Q: Which surface of the target does the binder cover? The target is a PRC-barrel domain-containing protein from Erythrobacteraceae, possibly just one domain of it, and the binder is a 79-residue minibinder.

Target: MIKFAPLLIGSALAVSACDNQEDQVEDRIEEQAEQSARESGDTPVALGLTERQLLDAEILAADGTELGDVEAVTKDADGNATELLIEIEDSNPDRYVTIPIDGLTVRTRGNDTDLSSGMTMEDIDSLPDAQVQ

Starting binder: SEVRRLIREFIRELLRVLPGLSYFILRRLVKKAAKELQREFPNDPRALAFIQKQMQRIKRIIRSRDARRELRELLRELQ

A: It covers a largely acidic surface of helices, strands and loops, along with the target's hydrophobic N-terminal stretch. The binder's second helix supplies most of the contacts, with its first and third helices contributing the rest. All structures and binding outcomes here are computed, not measured. Each variant is compared with the reference, the best design up to that point.

Q: Tell me whether K35E+R39I is predicted to bind better or worse than the starting design.

A: Worse, by the prediction. In the binder's second helix, K35 forms salt bridges with the target's D23, E26 and D94, and R39 also pairs with D23. Glutamate puts a negative charge among those acids, while isoleucine finds no steady partner. Repulsion and lost salt bridges probably both count, and the reference stays.

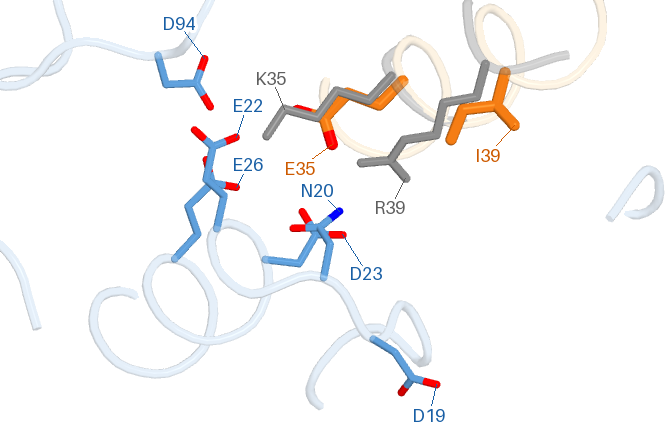
K35E+R39I near the target's D23, E26 and D94, with old side chains gray, new ones orange and target residues blue. These views use one predicted model apiece and draw its polar contacts as dashes; some don't hold up in repeat predictions, and the text doesn't count them.

Q: Is E2K+K35V a predicted upgrade?

A: No, it's a large predicted downgrade. Binder position 2 has no steady target contact with either side chain. Valine at 35 gives up the lysine's salt bridges and suits a helix less well, making it the likelier cause. The contacts don't explain why this variant fares worse than the charge reversal.

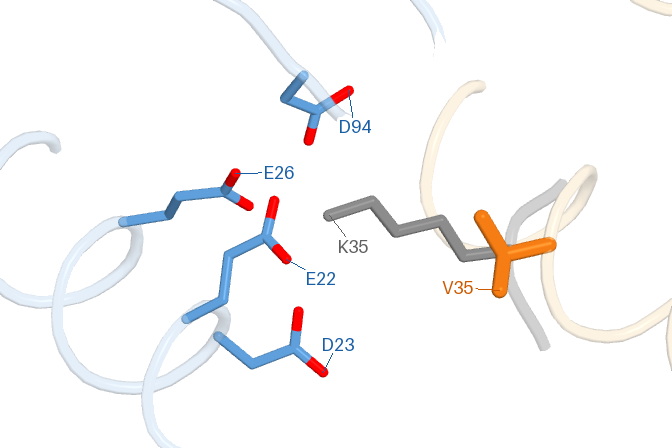
K35V beside the target's E22, D23, E26 and D94.

Q: Does F24Y+L29Q improve predicted binding, or is it a liability?

A: It improves predicted binding and becomes the reference. In the binder's second helix, Y24 keeps the phenylalanine's place against the target's E30, A33, E34, L55 and E71, and adds a hydrogen bond to the E71 backbone. Q29 gives up leucine's contact with target L8 and only grazes L7 and S11. The tyrosine hydroxyl is a plausible source of the gain, though neither mutation is tested alone.

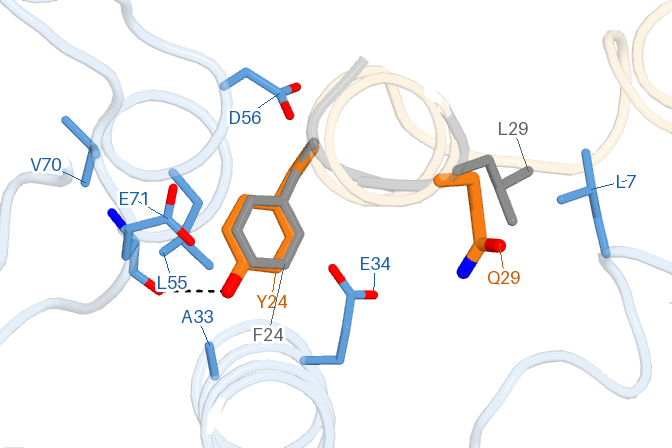
F24Y+L29Q with the target's L7, E34, L55 and E71.

Q: Is K32P+K35R+E36F+R65Y predicted to be the better binder?

A: No, it's predicted worse, and the pose shifts. Binder P32 loses the lysine's salt bridges to target D27 and E30, and proline probably disturbs the second helix. R35 keeps target D94 but trades E26 for S91 and N92. F36 only brushes target K3, and Y65, in a binder loop, loses a hydrogen bond to target N111. The blame can't be assigned to any one mutation.

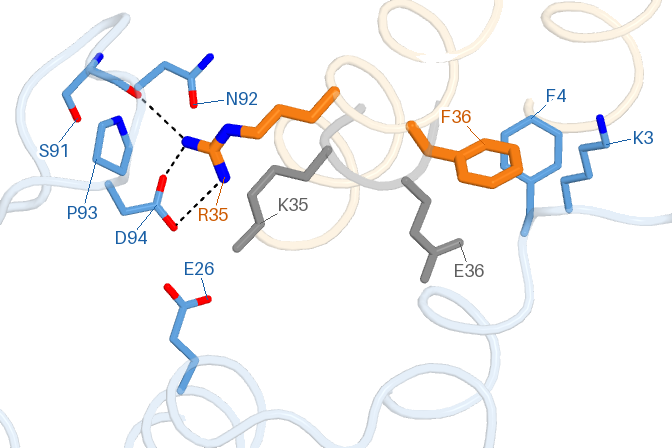
K35R+E36F near the target's K3, S91, N92 and D94.

Q: Tell me whether L6Y+E36G is expected to bind better or worse.

A: Neither; predicted binding is about equal, so the reference stays. Y6, in the binder's first helix, rests against the target's I2, K3 and F4, a stretch that leucine only skims. G36 loses a faint contact with target I2. Either both mutations matter little or their effects cancel.

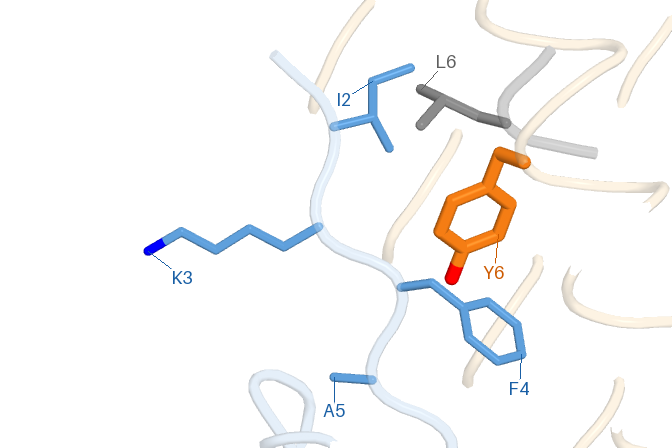
L6Y beside the target's I2, K3 and F4.

Q: Is E13Q an upgrade for predicted binding?

A: No, it's a sideways move in the predictions and isn't kept. E13, in the binder's first helix, makes only glancing contact with the target's A5, P6 and L7, whereas glutamine settles against L8. This stretch is nonpolar, so removing the charge neither breaks a salt bridge nor relieves an obvious repulsion.

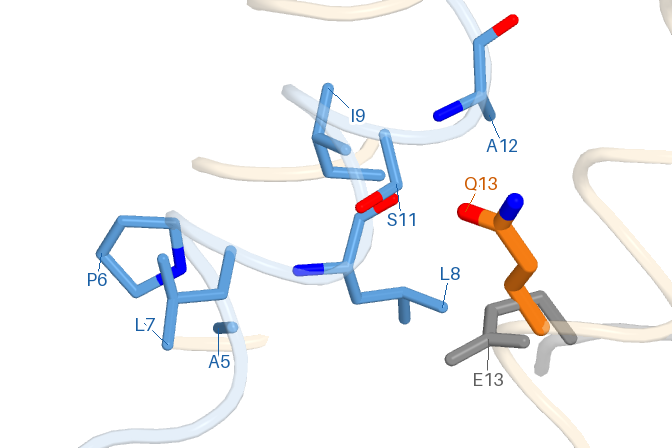
E13Q along the target's A5, P6, L7 and L8.

Q: Does E40R+R63E help predicted binding, or is it a liability?

A: It's a large predicted liability, and the pose moves. R63, in the binder's third helix, pairs with the target's D112 and D114 and hydrogen-bonds to the D56 backbone. Glutamate loses all that and ends up near target E58 and E66, which should repel it. Binder position 40 also loses its contact with target I2, though the reversal at 63 looks more damaging.

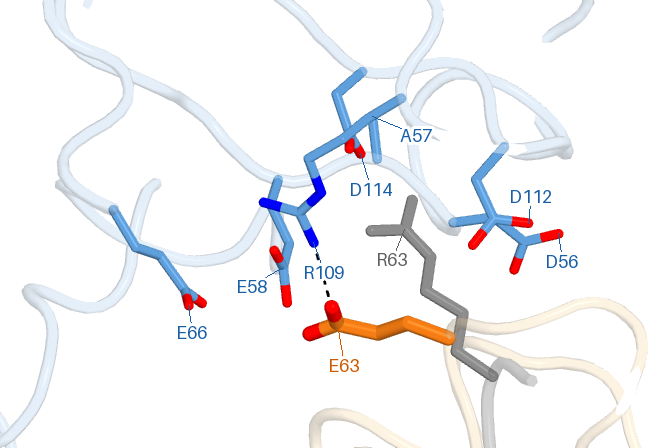
R63E with the target's D56, E58, E66, D112 and D114.

Q: Is the Q56K variant predicted to be the better binder?

A: Yes, it's predicted better and becomes the reference. Q56, in the binder's third helix, hydrogen-bonds to E89 and D90 in a target loop. Lysine replaces those bonds with a salt bridge to D90. A full positive charge probably suits this acidic loop better than a neutral amide does.

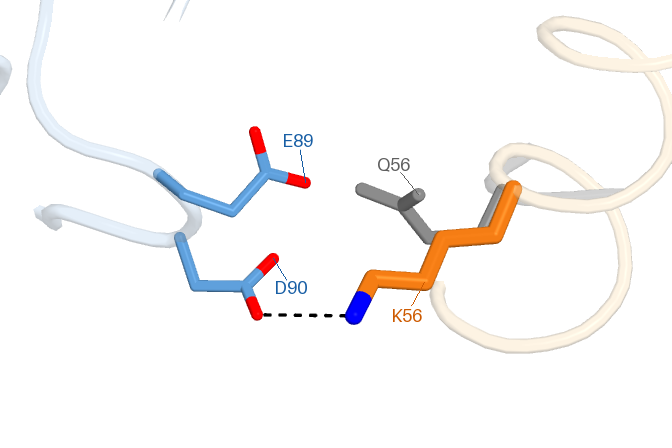
Q56K beside the target's E89 and D90.

Q: Tell me how R27G compares with the reference in predicted binding.

A: It's predicted far worse. R27, in the binder's second helix, hydrogen-bonds to the backbone of the target's L55, D56, A57 and V70 and forms a salt bridge with D69. Arginine's guanidinium group can donate to several backbone carbonyls at once, which likely makes it an anchor. Glycine keeps none of these contacts and may also loosen the helix.

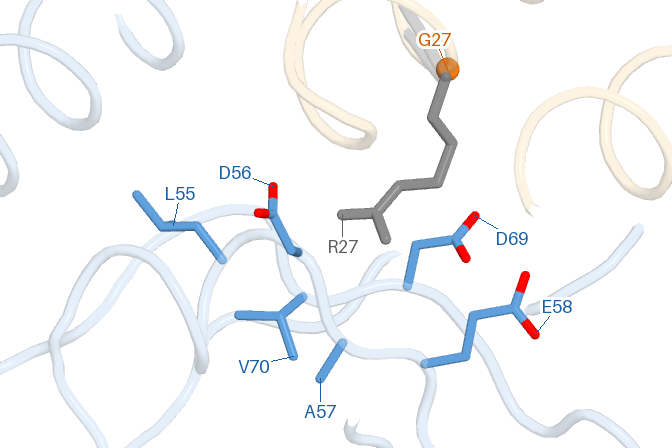
R27G with the target's L55, D56, A57, D69 and V70.

Q: Is S22T+E36Y a predicted upgrade?

A: No, it's predicted to be a sideways move. S22, in the loop before the binder's second helix, hydrogen-bonds to the target's E34 and R52. Threonine retains a hydroxyl and the E34 bond, and leans against R52 instead of bonding to it. Binder position 36 goes from marginal contact to no steady contact. Neither mutation is carried forward here.

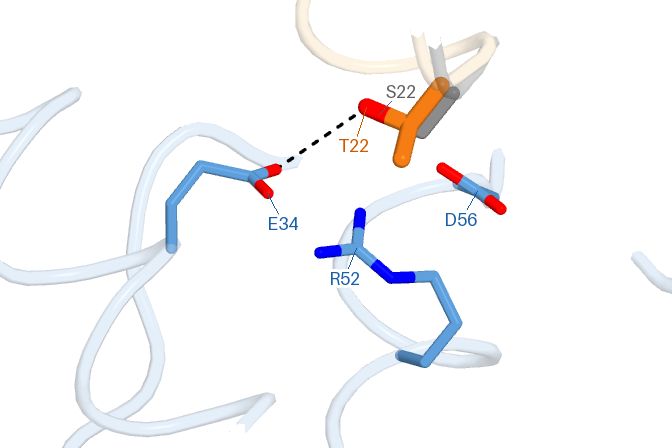
S22T near the target's E34, R52 and D56.

Q: Does K35W+L37T improve binding in the predictions, or is it a liability?

A: It's a predicted liability, with a shifted pose. Tryptophan at binder position 35 loses the salt bridges to the target's E22, D23, E26 and D94, and its ring finds nothing steady in return. The smaller, polar T37 loses leucine's contact with target F4, and binder F10 leaves F4 too. Both the charged and the hydrophobic losses may contribute.

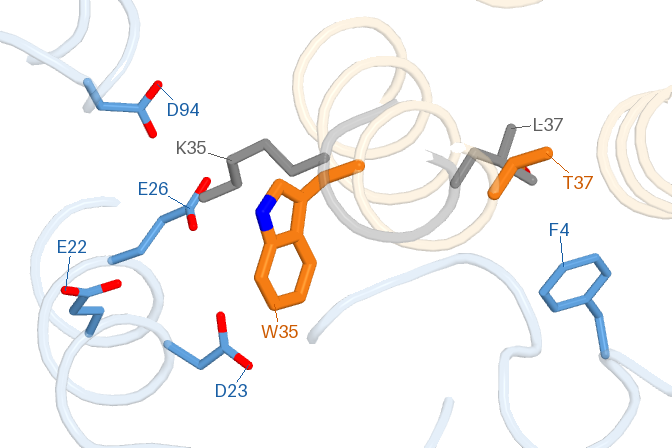
K35W+L37T with the target's F4, E22, D23, E26 and D94.

Q: Is S22T alone predicted to give the better binder?

A: No, it's predicted comparable, and the reference stands. This time the binder's threonine rests against target R52 with neither of serine's hydrogen bonds. Those bonds appear dispensable, or else the contact with R52 makes up for them.

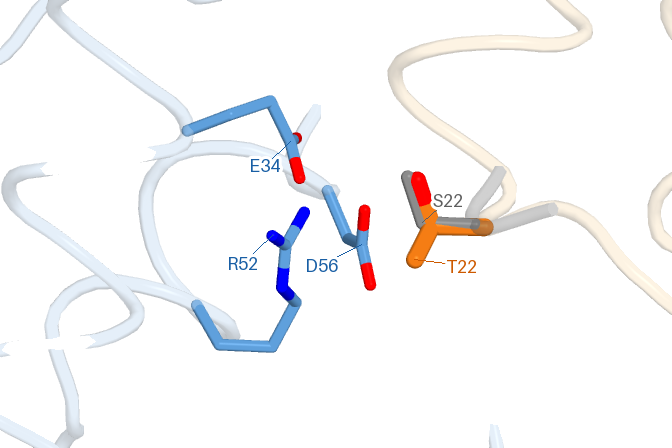
S22T beside the target's E34 and R52.

Q: Tell me whether E13K+E40L leaves predicted binding better or worse.

A: Neither; the prediction is about level, and the pair isn't kept. Binder K13 lies against target L8, while L40 loses glutamate's contact with target I2. Removing negative charge might seem helpful against an acidic target, but these positions face its N-terminal stretch, and neither gains a salt bridge.

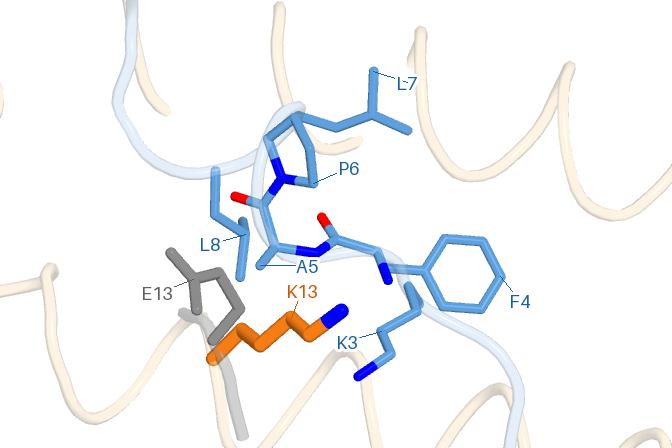
E13K along the target's P6, L7 and L8.

Q: Is I25Q an upgrade in the predictions?

A: No, it's another predicted sideways move. I25, in the binder's second helix, sits against the target's E30 and E34. Glutamine leaves E30 but stays against E34 and hydrogen-bonds to it. Nonpolar contact seems to be traded about evenly for a polar one, so the reference keeps isoleucine.

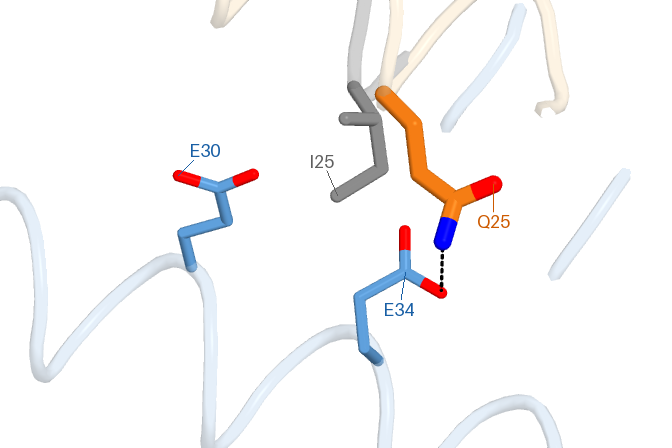
I25Q beside the target's E30 and E34.

Q: Does K59F improve predicted binding, or is it a liability?

A: It's a severe predicted liability. K59, in the binder's third helix, forms salt bridges with the target's E58, E66, D69 and E89. Phenylalanine offers these acids neither a charge nor a hydrogen-bond donor, and makes no steady contact. Binder Y23 also loses its bond to target E58, so the damage appears to spread.

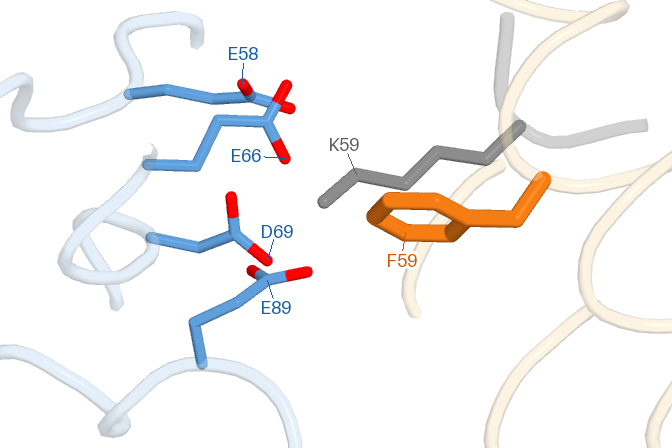
K59F among the target's E58, E66, D69 and E89.

Q: Is the Y23R variant predicted to be the better binder?

A: No, it's predicted far worse. Y23, near the start of the binder's second helix, lays its ring against target D56 and hydrogen-bonds to E58. Arginine abandons both for a salt bridge with target D112. The tyrosine's fit is apparently worth more than an added charge pair, even on this acidic surface.

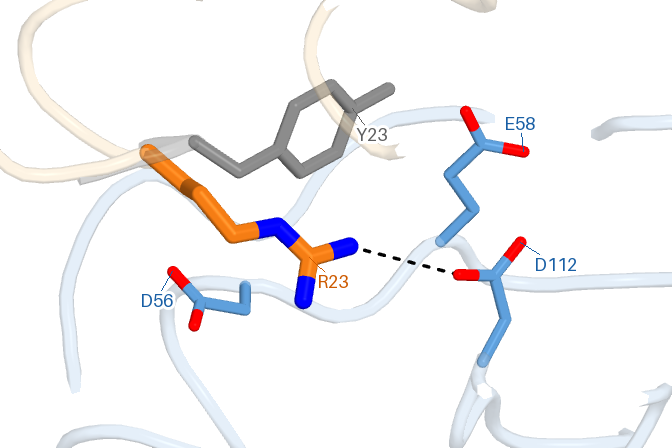
Y23R with the target's D56, E58 and D112.

Q: Tell me whether E13Q+S22T+I25Q+A34Q is predicted to bind better or worse.

A: Better, by the prediction, and the whole set enters the reference. Binder Q13 rests against target I9, T22 lies against and hydrogen-bonds to target R52, and Q25 bonds to target E34. Binder R28 gains salt bridges to target E26 and E87, and binder K31 gains one to D94. The first three mutations each look neutral alone, and A34Q, never tested alone, makes no steady target contact. Small effects may add up, or glutamine at 34 may act through the binder's own helix; the contacts don't settle it.

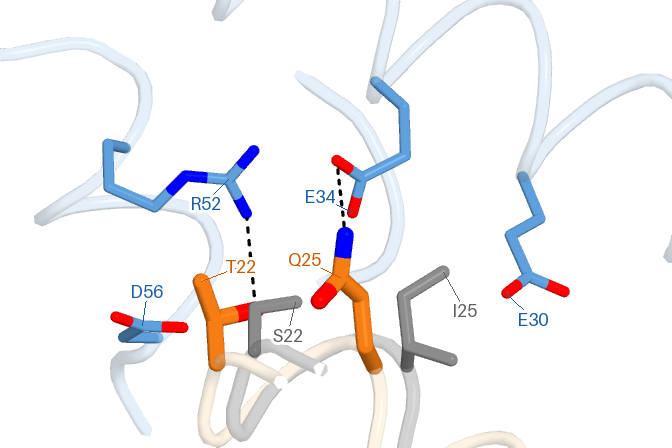
I25Q and S22T with the target's E30, E34, R52 and D56.

Q: Is R27M+K31Q a predicted upgrade?

A: No, it's a steep predicted downgrade, with no reliable placement on the target, so new contacts can't be read. In the reference, binder R27 bonds to the backbone of target L55 and V70, and binder K31 pairs with target E87 and D94. Methionine's side chain cannot donate those hydrogen bonds, and glutamine has no charge. The result agrees with R27G, though it leaves the share due to K31Q unknown.

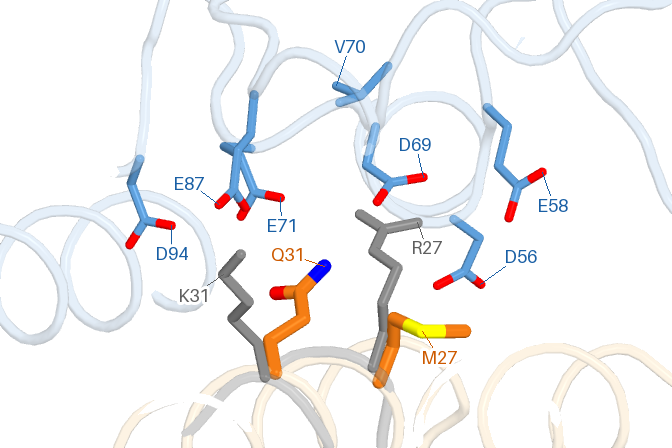
R27M+K31Q laid onto the reference's pose, near the target's D69, V70, E87 and D94.

Q: Does Q25N+R63T improve predicted binding, or is it a liability?

A: It's a large predicted liability. The shorter binder N25 keeps the hydrogen bond to target E34, though it no longer rests against that residue. Binder T63 just brushes target D112, losing arginine's salt bridges with E58, D112 and D114 and its bond to the D56 backbone. Taken with the R63E variant, this suggests that losing arginine is costly even without added repulsion, although neither variant isolates it.

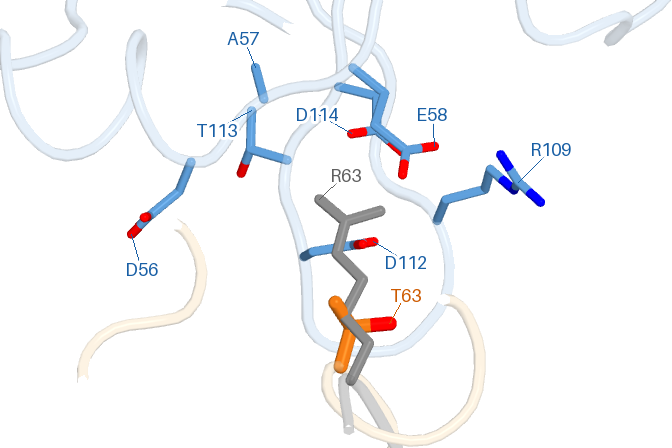
R63T with the target's D56, E58, D112 and D114.

Q: Which design comes out best overall?

A: The one carrying E13Q+S22T+F24Y+I25Q+L29Q+A34Q+Q56K. It is predicted to bind far better than the start, and its interface is modelled with confidence.

Final binder: SEVRRLIREFIRQLLRVLPGLTYYQLRRQVKKAQKELQREFPNDPRALAFIQKQMKRIKRIIRSRDARRELRELLRELQ

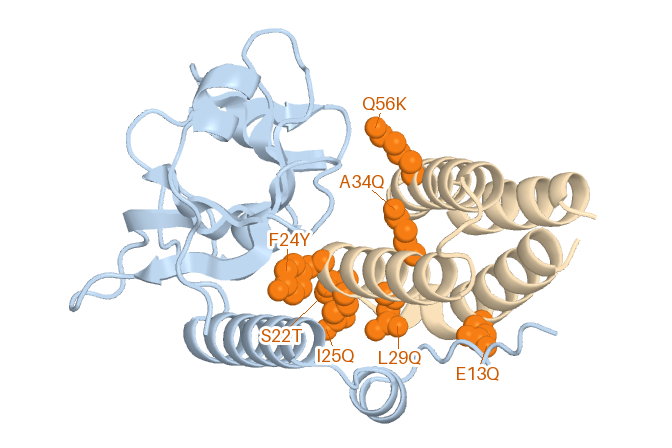
The whole final complex, with the target pale blue, the binder pale orange and the side chains that differ from the start shown as orange spheres.

Q: What does this target want from a binder?

A: The predictions favor long, positively charged side chains placed at its acidic clusters. Single mutations give the clearest support to binder R27, against the backbone of target L55 and V70; binder K59, among target E58, E66, D69 and E89; and binder K56, at target D90. Combined mutations also point to binder K35, near target D23, E26 and D94, and binder R63, near target D112 and D114. Binder R28, K31, K32 and R39 extend the network, though their individual worth is untested.

The predictions also favor tyrosine at binder position 23 and, less certainly, at 24, where a ring provides close contact and a hydroxyl can hydrogen-bond. Binder positions 13, 22 and 25 tolerate some variety, and extra contact with the target's N-terminal stretch brings no clear predicted gain by itself.

The changes to avoid are acidic or uncharged replacements at the main basic positions, and probably proline within the second helix. Positive charge also has to be well placed: arginine in place of binder Y23 gains a salt bridge yet is predicted to bind far worse.